The target is CutA, a divalent-cation tolerance protein from an unclassified member of the Methanosarcinaceae. Its site combines lysine-rich helices with neighboring strands and loops that expose prolines and tyrosines.

Target sequence: MTNDSNTNYIFIYTTFPTKKSAKKTAQKLIEKKEIVSANIRKHTAIYTYAGKLHDEKEYGCIFKTREDKWKSVEAYVLKKHPYETPVLIKINIDESNSGFQNWVDENLTIIFNQ

The starting design is a 65-residue minibinder that meets this site with two helices.

Starting sequence: QNERYRRQIRRLERLAARLKRQISAARIRKAENPTEEVYAELARLYEALDEVNTMIDALEERLAQ

Structure prediction before any mutation:
């Protein structure tokens, strides 16, 4: 019935091996207006890669943005990431409060200064 | 003019690809035998890649002008 002008808001989850790479990537994406914020948390990662069990400290990142930024964020992270096969996951947000939505929309808007 | 910047970017992208392969190999060696030497090697490789990516970003910004 309604063609929603609803904007799909998303998290993008990825991981980095160093805090520096996580922070630099997040900062550059914010500068480019591709994401509005990033939560960075150190964690232990246990996984199989190249037939070996890995047990290491990594930095998990949740990027907050809109769905229409997914492809550009994906391209940037894949190009710059130190891993050959990094994880990149789009997580759709079913519902969020209007304060969050307004904040995302306001911070992804290019400010025109003529 | 911009052709020089594009050649430099391609050279740096090849270096980044080599660094990523070295990182992949070192990660496997760390999983097999996590020595201080392999941790230090990984730290150097991550820093080198970060520097290369910074140089690529700067050149790409010049091309966007």
């Amino acid at each position: 019935m309604t063609n929603d002008s609803n904007t799909n808001y998303i998290f993008i989850y990825t991981t980095f091996p160093t805090k520096k790479s996580a922070k630099k990537t997040a900062q550059k994406l914010i500068e480019k207006k591709e994401i509005v914020s990033a939560n960075i948390r150190k964690h232990t990662a246990i996984y199989t890669y190249a037939g070996k069990l890995h047990d290491e400290k990594e930095y998990g990142c949740i990027f907050k943005t809109r769905e229409d930024k997914w492809k550009s964020v994906e391209a940037y992270v894949l190009k710059k990431h130190p891993y050959e096969t990094p994880v990149l996951i789009k997580i759709n947000i079913d519902e969020s409060n209007s304060g969050f939505q307004n904040w995302v929309d306001e911070n992804l808007t290019i400010i025109f200064n003529q | 003019q911009n052709e020089r910047y594009r050649r430099q970017i391609r050279r740096l992208e090849r270096l980044a690809a080599r660094l990523k392969r070295q990182i992949s190999a070192a990660r496997i060696r760390k999983a097999e035998n996590p020595t201080e030497e392999v941790y230090a090697e990984l730290a150097r490789l991550y820093e080198a890649l970060d520097e290369v990516n910074t140089m690529i970003d700067a050149l790409e910004e010049r091309l966007a002008q």

Every structure and outcome here comes from computation, and none has been checked by experiment. Each step makes two substitutions in the binder and compares the result with the current lead, initially the starting design.

## Step 1: positions 50 and 60

Q: Do D50R and E60Y impair binding?

A: Yes, predicted binding is severely impaired. In the current lead, Asp50 forms salt bridges with target Lys20 and Lys24, and Glu60 with target Lys79. The variant has no reliable pose. Removing two acids and pointing an arginine at lysines plausibly turns attraction into repulsion.

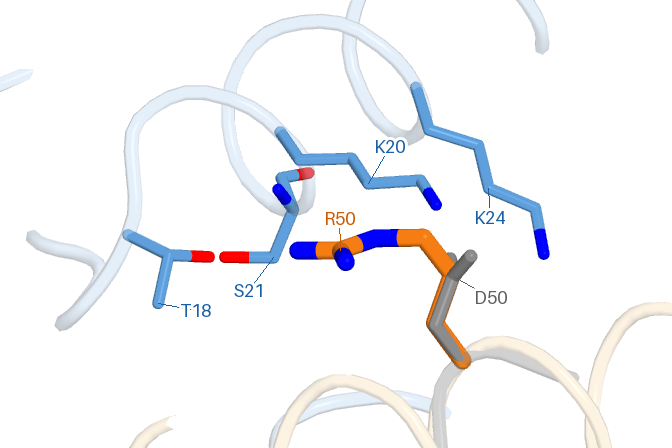
D50R, overlaid on the earlier pose near target Lys20 and Lys24, with the old side chain gray, the new one orange and target residues blue. Here and below, any dashes link polar atoms that lie close in one sampled model; a bond that most other predictions lack is treated as absent in the text.

## Step 2: positions 54 and 57

Q: Do T54N and D57A improve binding?

A: No, they are predicted to make it much worse. Binder Thr54 hydrogen-bonds to target Lys24, while Asp57 packs against target Lys28, hydrogen-bonds to Tyr76 and pairs with Lys80. Alanine can make neither polar link, which may be why the variant finds no convincing placement.

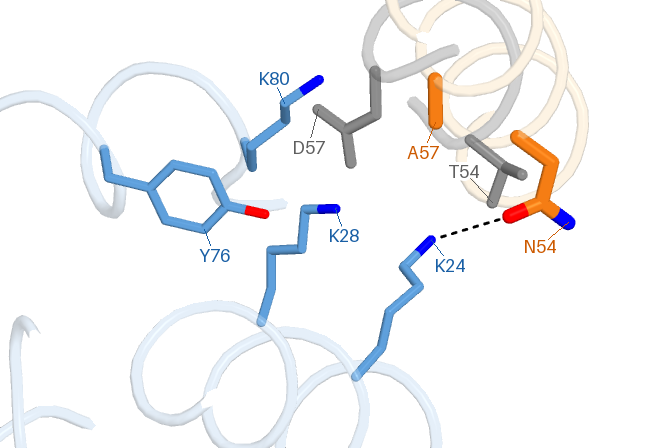
D57A and T54N beside target Lys24, Lys28, Tyr76 and Lys80.

## Step 3: positions 39 and 47

Q: What's the binding verdict on Y39L and E47D?

A: Indifferent: no real change is predicted. Binder position 39 makes no lasting contact either way, and Asp47 keeps the salt bridge to target Lys20. A shorter acid seems sufficient, but the current lead stays.

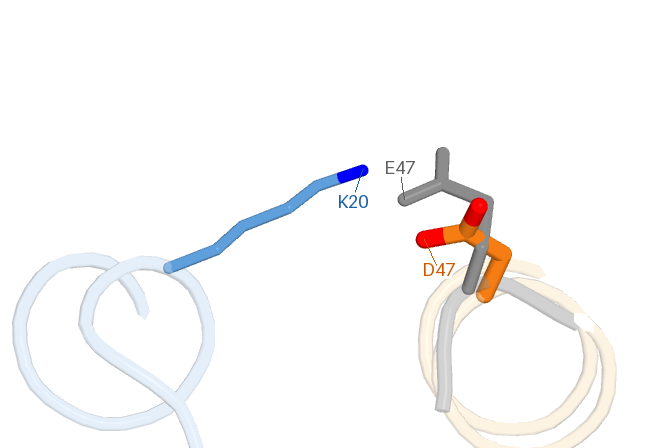
E47D next to target Lys20.

## Step 4: positions 11 and 39

Q: Do R11I and Y39L help or hurt?

A: Neither, in the model. These binder positions have no stable hold on the target before or after, and the pair is not kept.

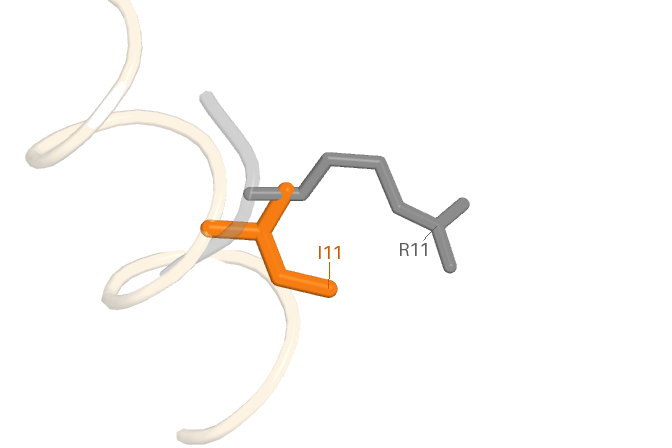
R11I, with no target residue near enough to draw.

## Step 5: positions 13 and 27

Q: Is the E13Q, R27Q variant a stronger binder than the current lead?

A: No, it is predicted to be weaker. Neutral Gln13 gives up the salt bridge to target Lys79. Gln27 still rests against target Tyr83 but loses arginine's hydrogen bond to target Tyr47. Either loss could matter.

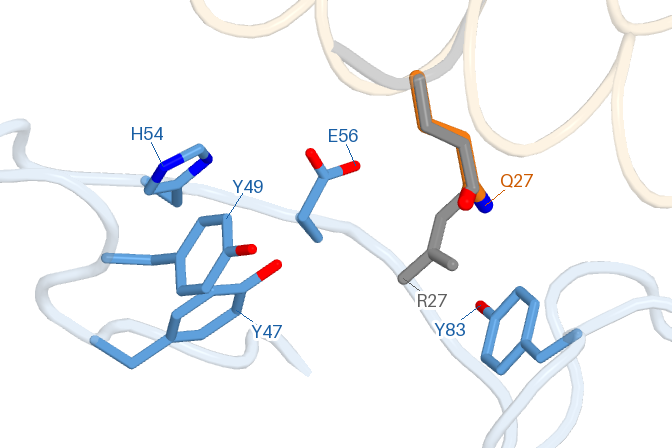
R27Q among target Tyr47, Tyr49 and Tyr83.

## Step 6: positions 13 and 16

Q: Do E13D and A16Q make the binder bind better?

A: Yes, predicted binding goes up. Asp13 preserves the salt bridge to target Lys79. Where Ala16 made no steady contact, glutamine lies against that same lysine and hydrogen-bonds to its backbone, a likely source of the gain. Binder Ile23 also picks up target Pro82. Both substitutions enter the current lead.

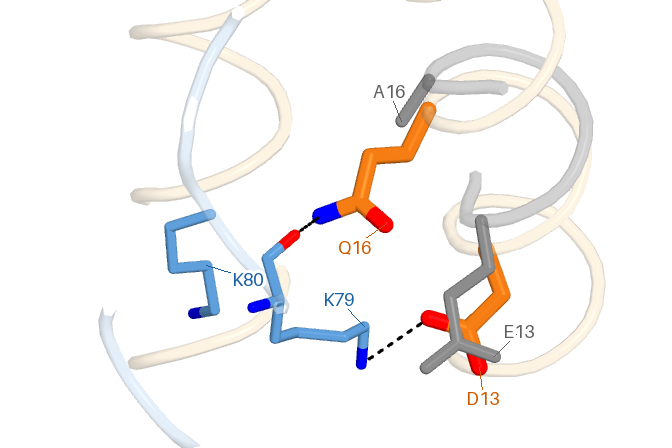
E13D and A16Q beside target Lys79 and Lys80.

## Step 7: positions 53 and 57

Q: Do N53L and D57N impair binding?

A: Yes, the model has binding impaired. Leu53 still packs against target Lys80, but cannot replace asparagine's hydrogen bond to its backbone. Asn57 trades the salt bridge to that lysine for a hydrogen bond and lets go of target Tyr76. Similar shapes apparently cannot stand in for the original polar groups.

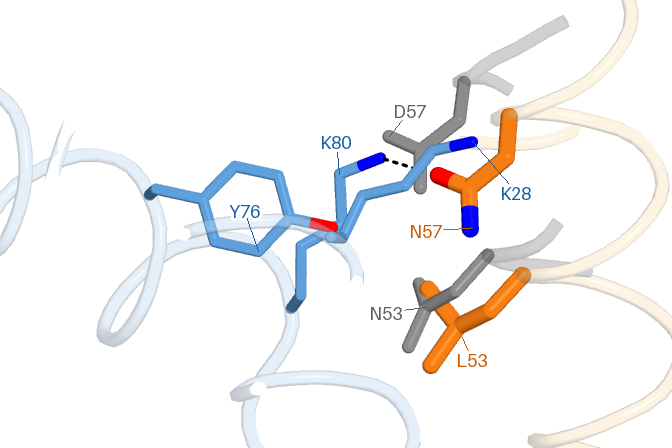
D57N and N53L with target Lys28, Tyr76 and Lys80.

## Step 8: positions 27 and 57

Q: Do R27V and D57T improve binding?

A: No, predicted binding is far worse. Binder Arg27 reaches target Tyr47, Tyr49 and Tyr83, whereas short valine only grazes His54. Thr57 retains just a hydrogen bond to target Lys80, losing Lys28 and Tyr76. Both binder helices thus give up contacts at once.

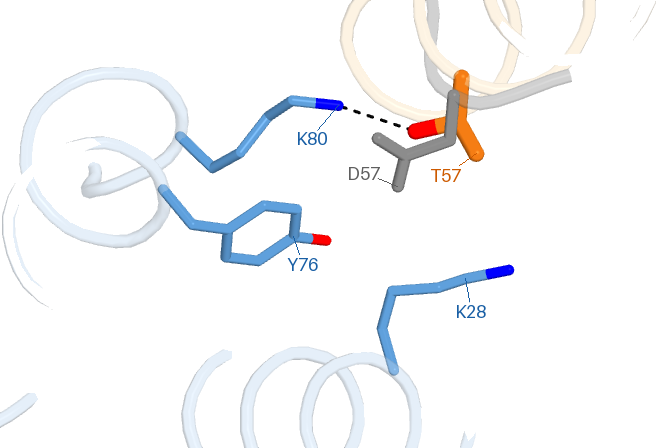
D57T near target Lys28, Tyr76 and Lys80.

## Step 9: positions 27 and 60

Q: What's the binding verdict on R27K and E60L?

A: Unfavorable: much weaker predicted binding. Lys27 keeps target Tyr47 and Tyr83 but loses Tyr49. Leu60 replaces an acid that only brushed target Lys79 and Lys80, and binder Gln16 stops packing against Lys79. These modest changes do not fully explain so large a drop.

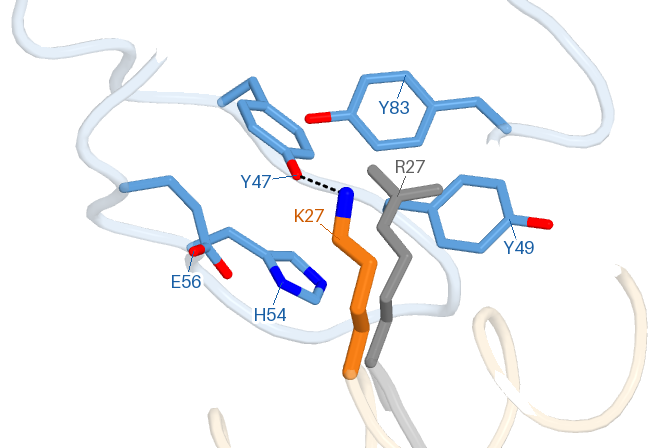
R27K among target Tyr47, Tyr49 and Tyr83.

## Step 10: positions 50 and 61

Q: Do D50E and E61A help or hurt?

A: Neither, by prediction. Binder Asp50 now sits only loosely against the target, and the longer glutamate packs against target Ser21. Ala61 forfeits the salt bridge to target Lys28. The effects may be small or may cancel, and the current lead stays.

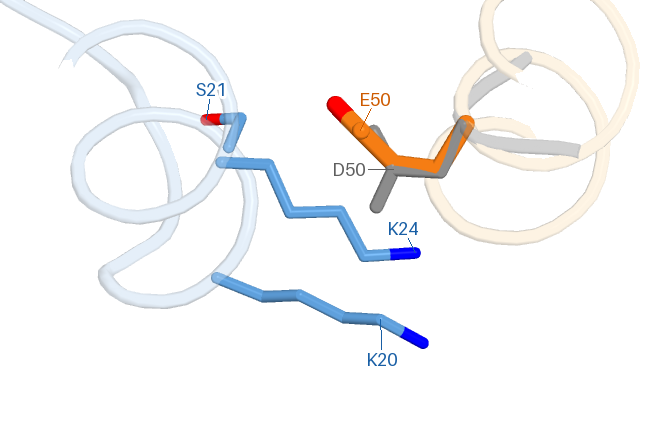
D50E near target Lys20, Ser21 and Lys24.

## Step 11: positions 50 and 61

Q: Is the D50N, E61D variant a stronger binder than the current lead?

A: Yes, it is predicted to be stronger. Asn50 merely skims target Lys20 and Lys24. Asp61 keeps the bridge to target Lys28, although it lies near the like-charged Glu31. Elsewhere, binder Glu60 gains a bridge to target Lys80, Ala31 meets target Tyr49, and Glu32 swaps its bridge with target Lys52 for a backbone hydrogen bond. The benefit may lie in this resettling. Both substitutions are kept.

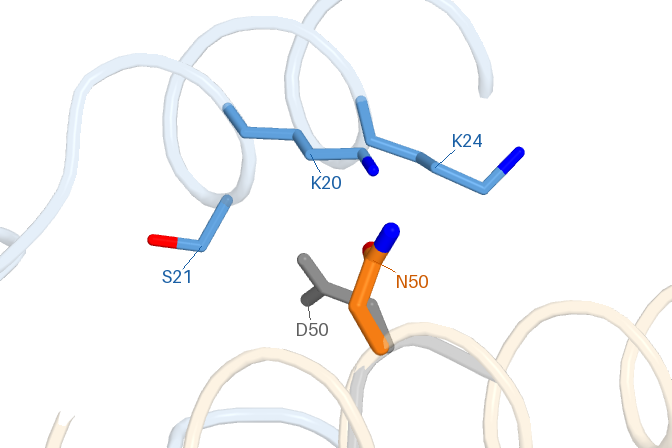
D50N near target Lys20, Ser21 and Lys24.

## Step 12: positions 46 and 47

Q: Do Y46F and E47L make the binder bind better?

A: No, it is expected to bind worse. Phe46 keeps the tyrosine's packing against target Pro17, Thr18 and Pro82, and adds Tyr83. Leu47 touches target Lys20 but cannot pair with its charge. That lost salt bridge is the more obvious suspect, though the missing tyrosine hydroxyl could also count.

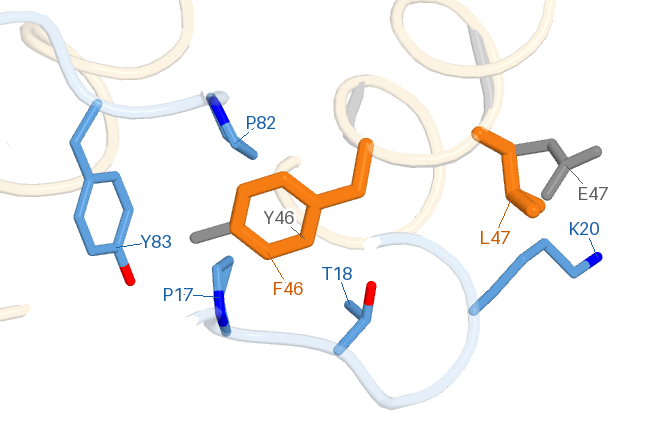
Y46F and E47L with target Pro17, Thr18, Lys20, Pro82 and Tyr83.

## Step 13: positions 28 and 46

Q: Do I28V and Y46N impair binding?

A: Yes, predicted binding suffers. Val28 packs against target Tyr49, which isoleucine hardly reached, but Asn46 holds only target Thr18 and loses both prolines. Proline rings pack well against aromatic side chains, and a small amide is probably a poor replacement.

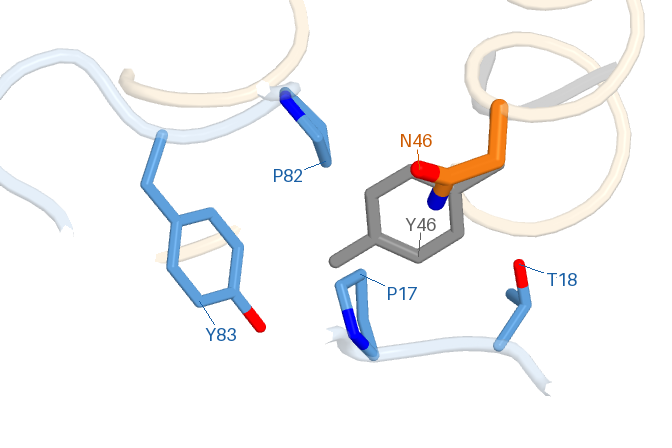
Y46N near target Pro17, Thr18 and Pro82.

## Step 14: positions 7 and 56

Q: Do R7A and I56L improve binding?

A: Yes, according to the model. Binder position 7 has no steady contact either way, and Leu56 lightly touches target Lys79 as well as the Lys80 that isoleucine brushed. The contacts explain little. Leucine's greater helix preference, or less positive charge facing a lysine-rich site, might contribute. Both substitutions join the current lead.

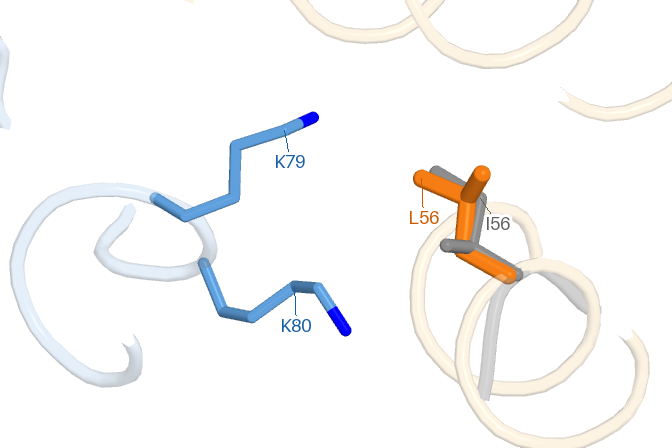
I56L beside target Lys79 and Lys80.

## Step 15: positions 21 and 57

Q: What's the binding verdict on R21W and D57E?

A: Unfavorable: weaker predicted binding. Trp21, like the arginine, only grazes target Glu84. Glu57 keeps target Lys28, Tyr76 and Lys80, but shifts a salt bridge from Lys24 to Lys32. The longer acid may fit less well, or the tryptophan may carry the cost.

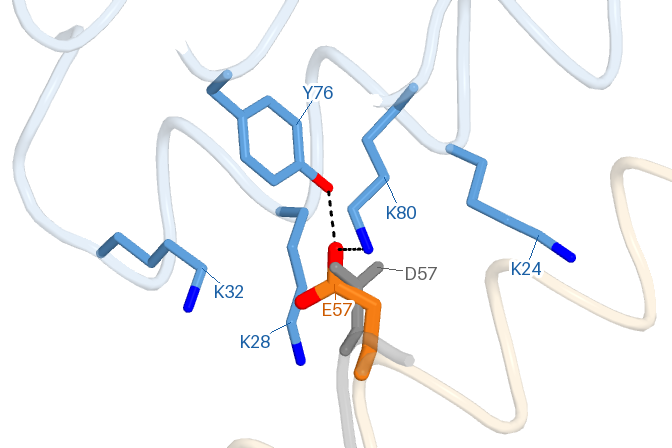
D57E among target Lys24, Lys28, Lys32, Tyr76 and Lys80.

## Step 16: positions 16 and 27

Q: Do Q16R and R27V help or hurt?

A: They hurt badly, in the prediction. Arg16 still packs against target Lys79 and bonds to its backbone, but loses the hydrogen bond to its side chain and brings positive charge alongside. Val27 drops target Tyr83 altogether, again suggesting that valine is too short here.

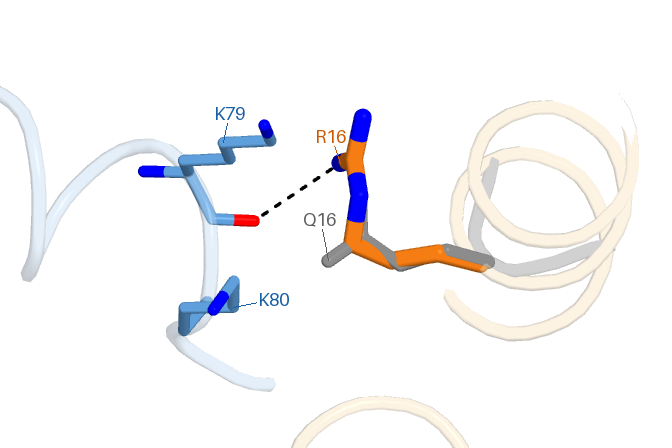
Q16R beside target Lys79 and Lys80.

## Step 17: positions 16 and 56

Q: Is the Q16A, L56I variant a stronger binder than the current lead?

A: No, it is modelled as weaker. Both positions return to their starting residues. Ala16 loses all of glutamine's hold on target Lys79, and Ile56 brushes only Lys80. This fits a useful role for binder Gln16 without isolating it.

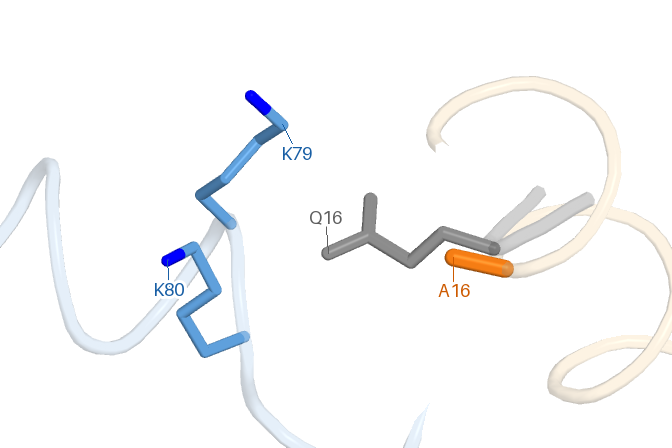
Q16A beside target Lys79 and Lys80.

## Step 18: positions 20 and 47

Q: Do K20M and E47R make the binder bind better?

A: No, predicted binding is much worse. The binder's Lys20 hydrogen-bonds to the backbone of target Leu78 and His81 and packs against Glu84. Methionine lacks the amino group and only rests against target Lys80. Arg47 loses the bridge to the target's own Lys20 and probably repels it. Binder Asp13 and Gln16 also loosen from target Lys79.

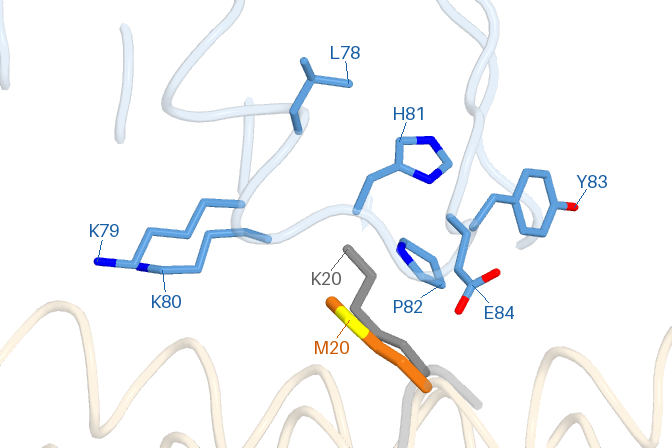
K20M near target Leu78, Lys80, His81 and Glu84.

## Step 19: positions 28 and 61

Q: Do I28D and D61G impair binding?

A: Yes, binding is predicted to be impaired. Asp28 gains a hydrogen bond to target Tyr49, but Gly61 loses the bridge to target Lys28. Alanine at binder position 61 was tolerated in step 10, so glycine's tendency to loosen helices, or the new acid, may matter more than that bridge.

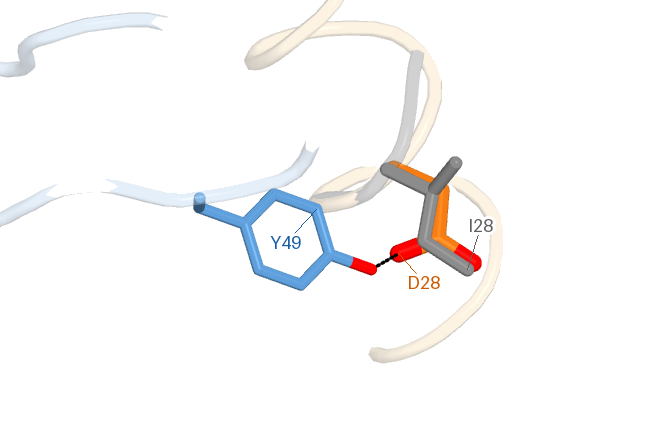
I28D next to target Tyr49.

## What this target wants

The best design is the current lead from step 14, carrying R7A, E13D, A16Q, D50N, I56L and E61D. It is predicted to bind far better than the starting design, with a confidently modelled interface.

Final sequence: QNERYRAQIRRLDRLQARLKRQISAARIRKAENPTEEVYAELARLYEALNEVNTMLDALEDRLAQ

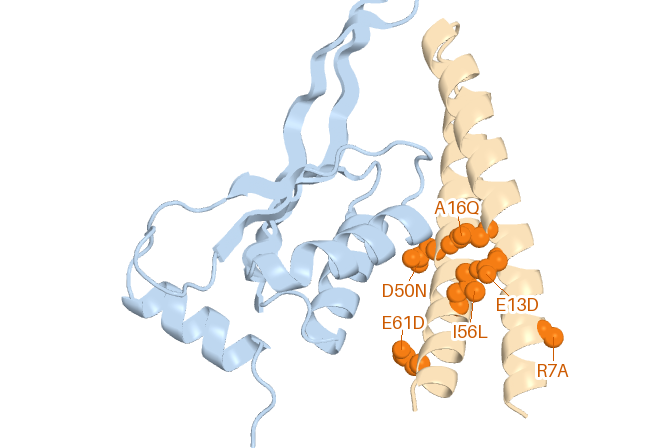
The final complex, with the target pale blue, the binder pale orange and side chains that differ from the start as orange spheres.

Because substitutions come in pairs, each position's importance is an inference. The predictions favor acids facing the target's lysines: binder Asp13 to Lys79, Glu47 (or aspartate) to Lys20, Glu60 to Lys80, Asp61 to Lys28, and Asp57 to both Lys24 and Lys80. Every variant replacing Asp57 fares worse, while position 50 does well with neutral asparagine.

They also favor hydrogen-bond donors at binder Gln16, Lys20 and Asn53, which grip the target backbone from Leu78 to His81. Packing comes from an aromatic ring at binder position 46 against target Pro17 and Pro82, from Ile23 and Leu49 against that same Pro82, and from the long Arg27 against target Tyr83.

The predictions disfavor new arginines facing target lysines, short side chains at binder positions 27 and 46, and nonpolar replacements for the residues that bond to the target's backbone.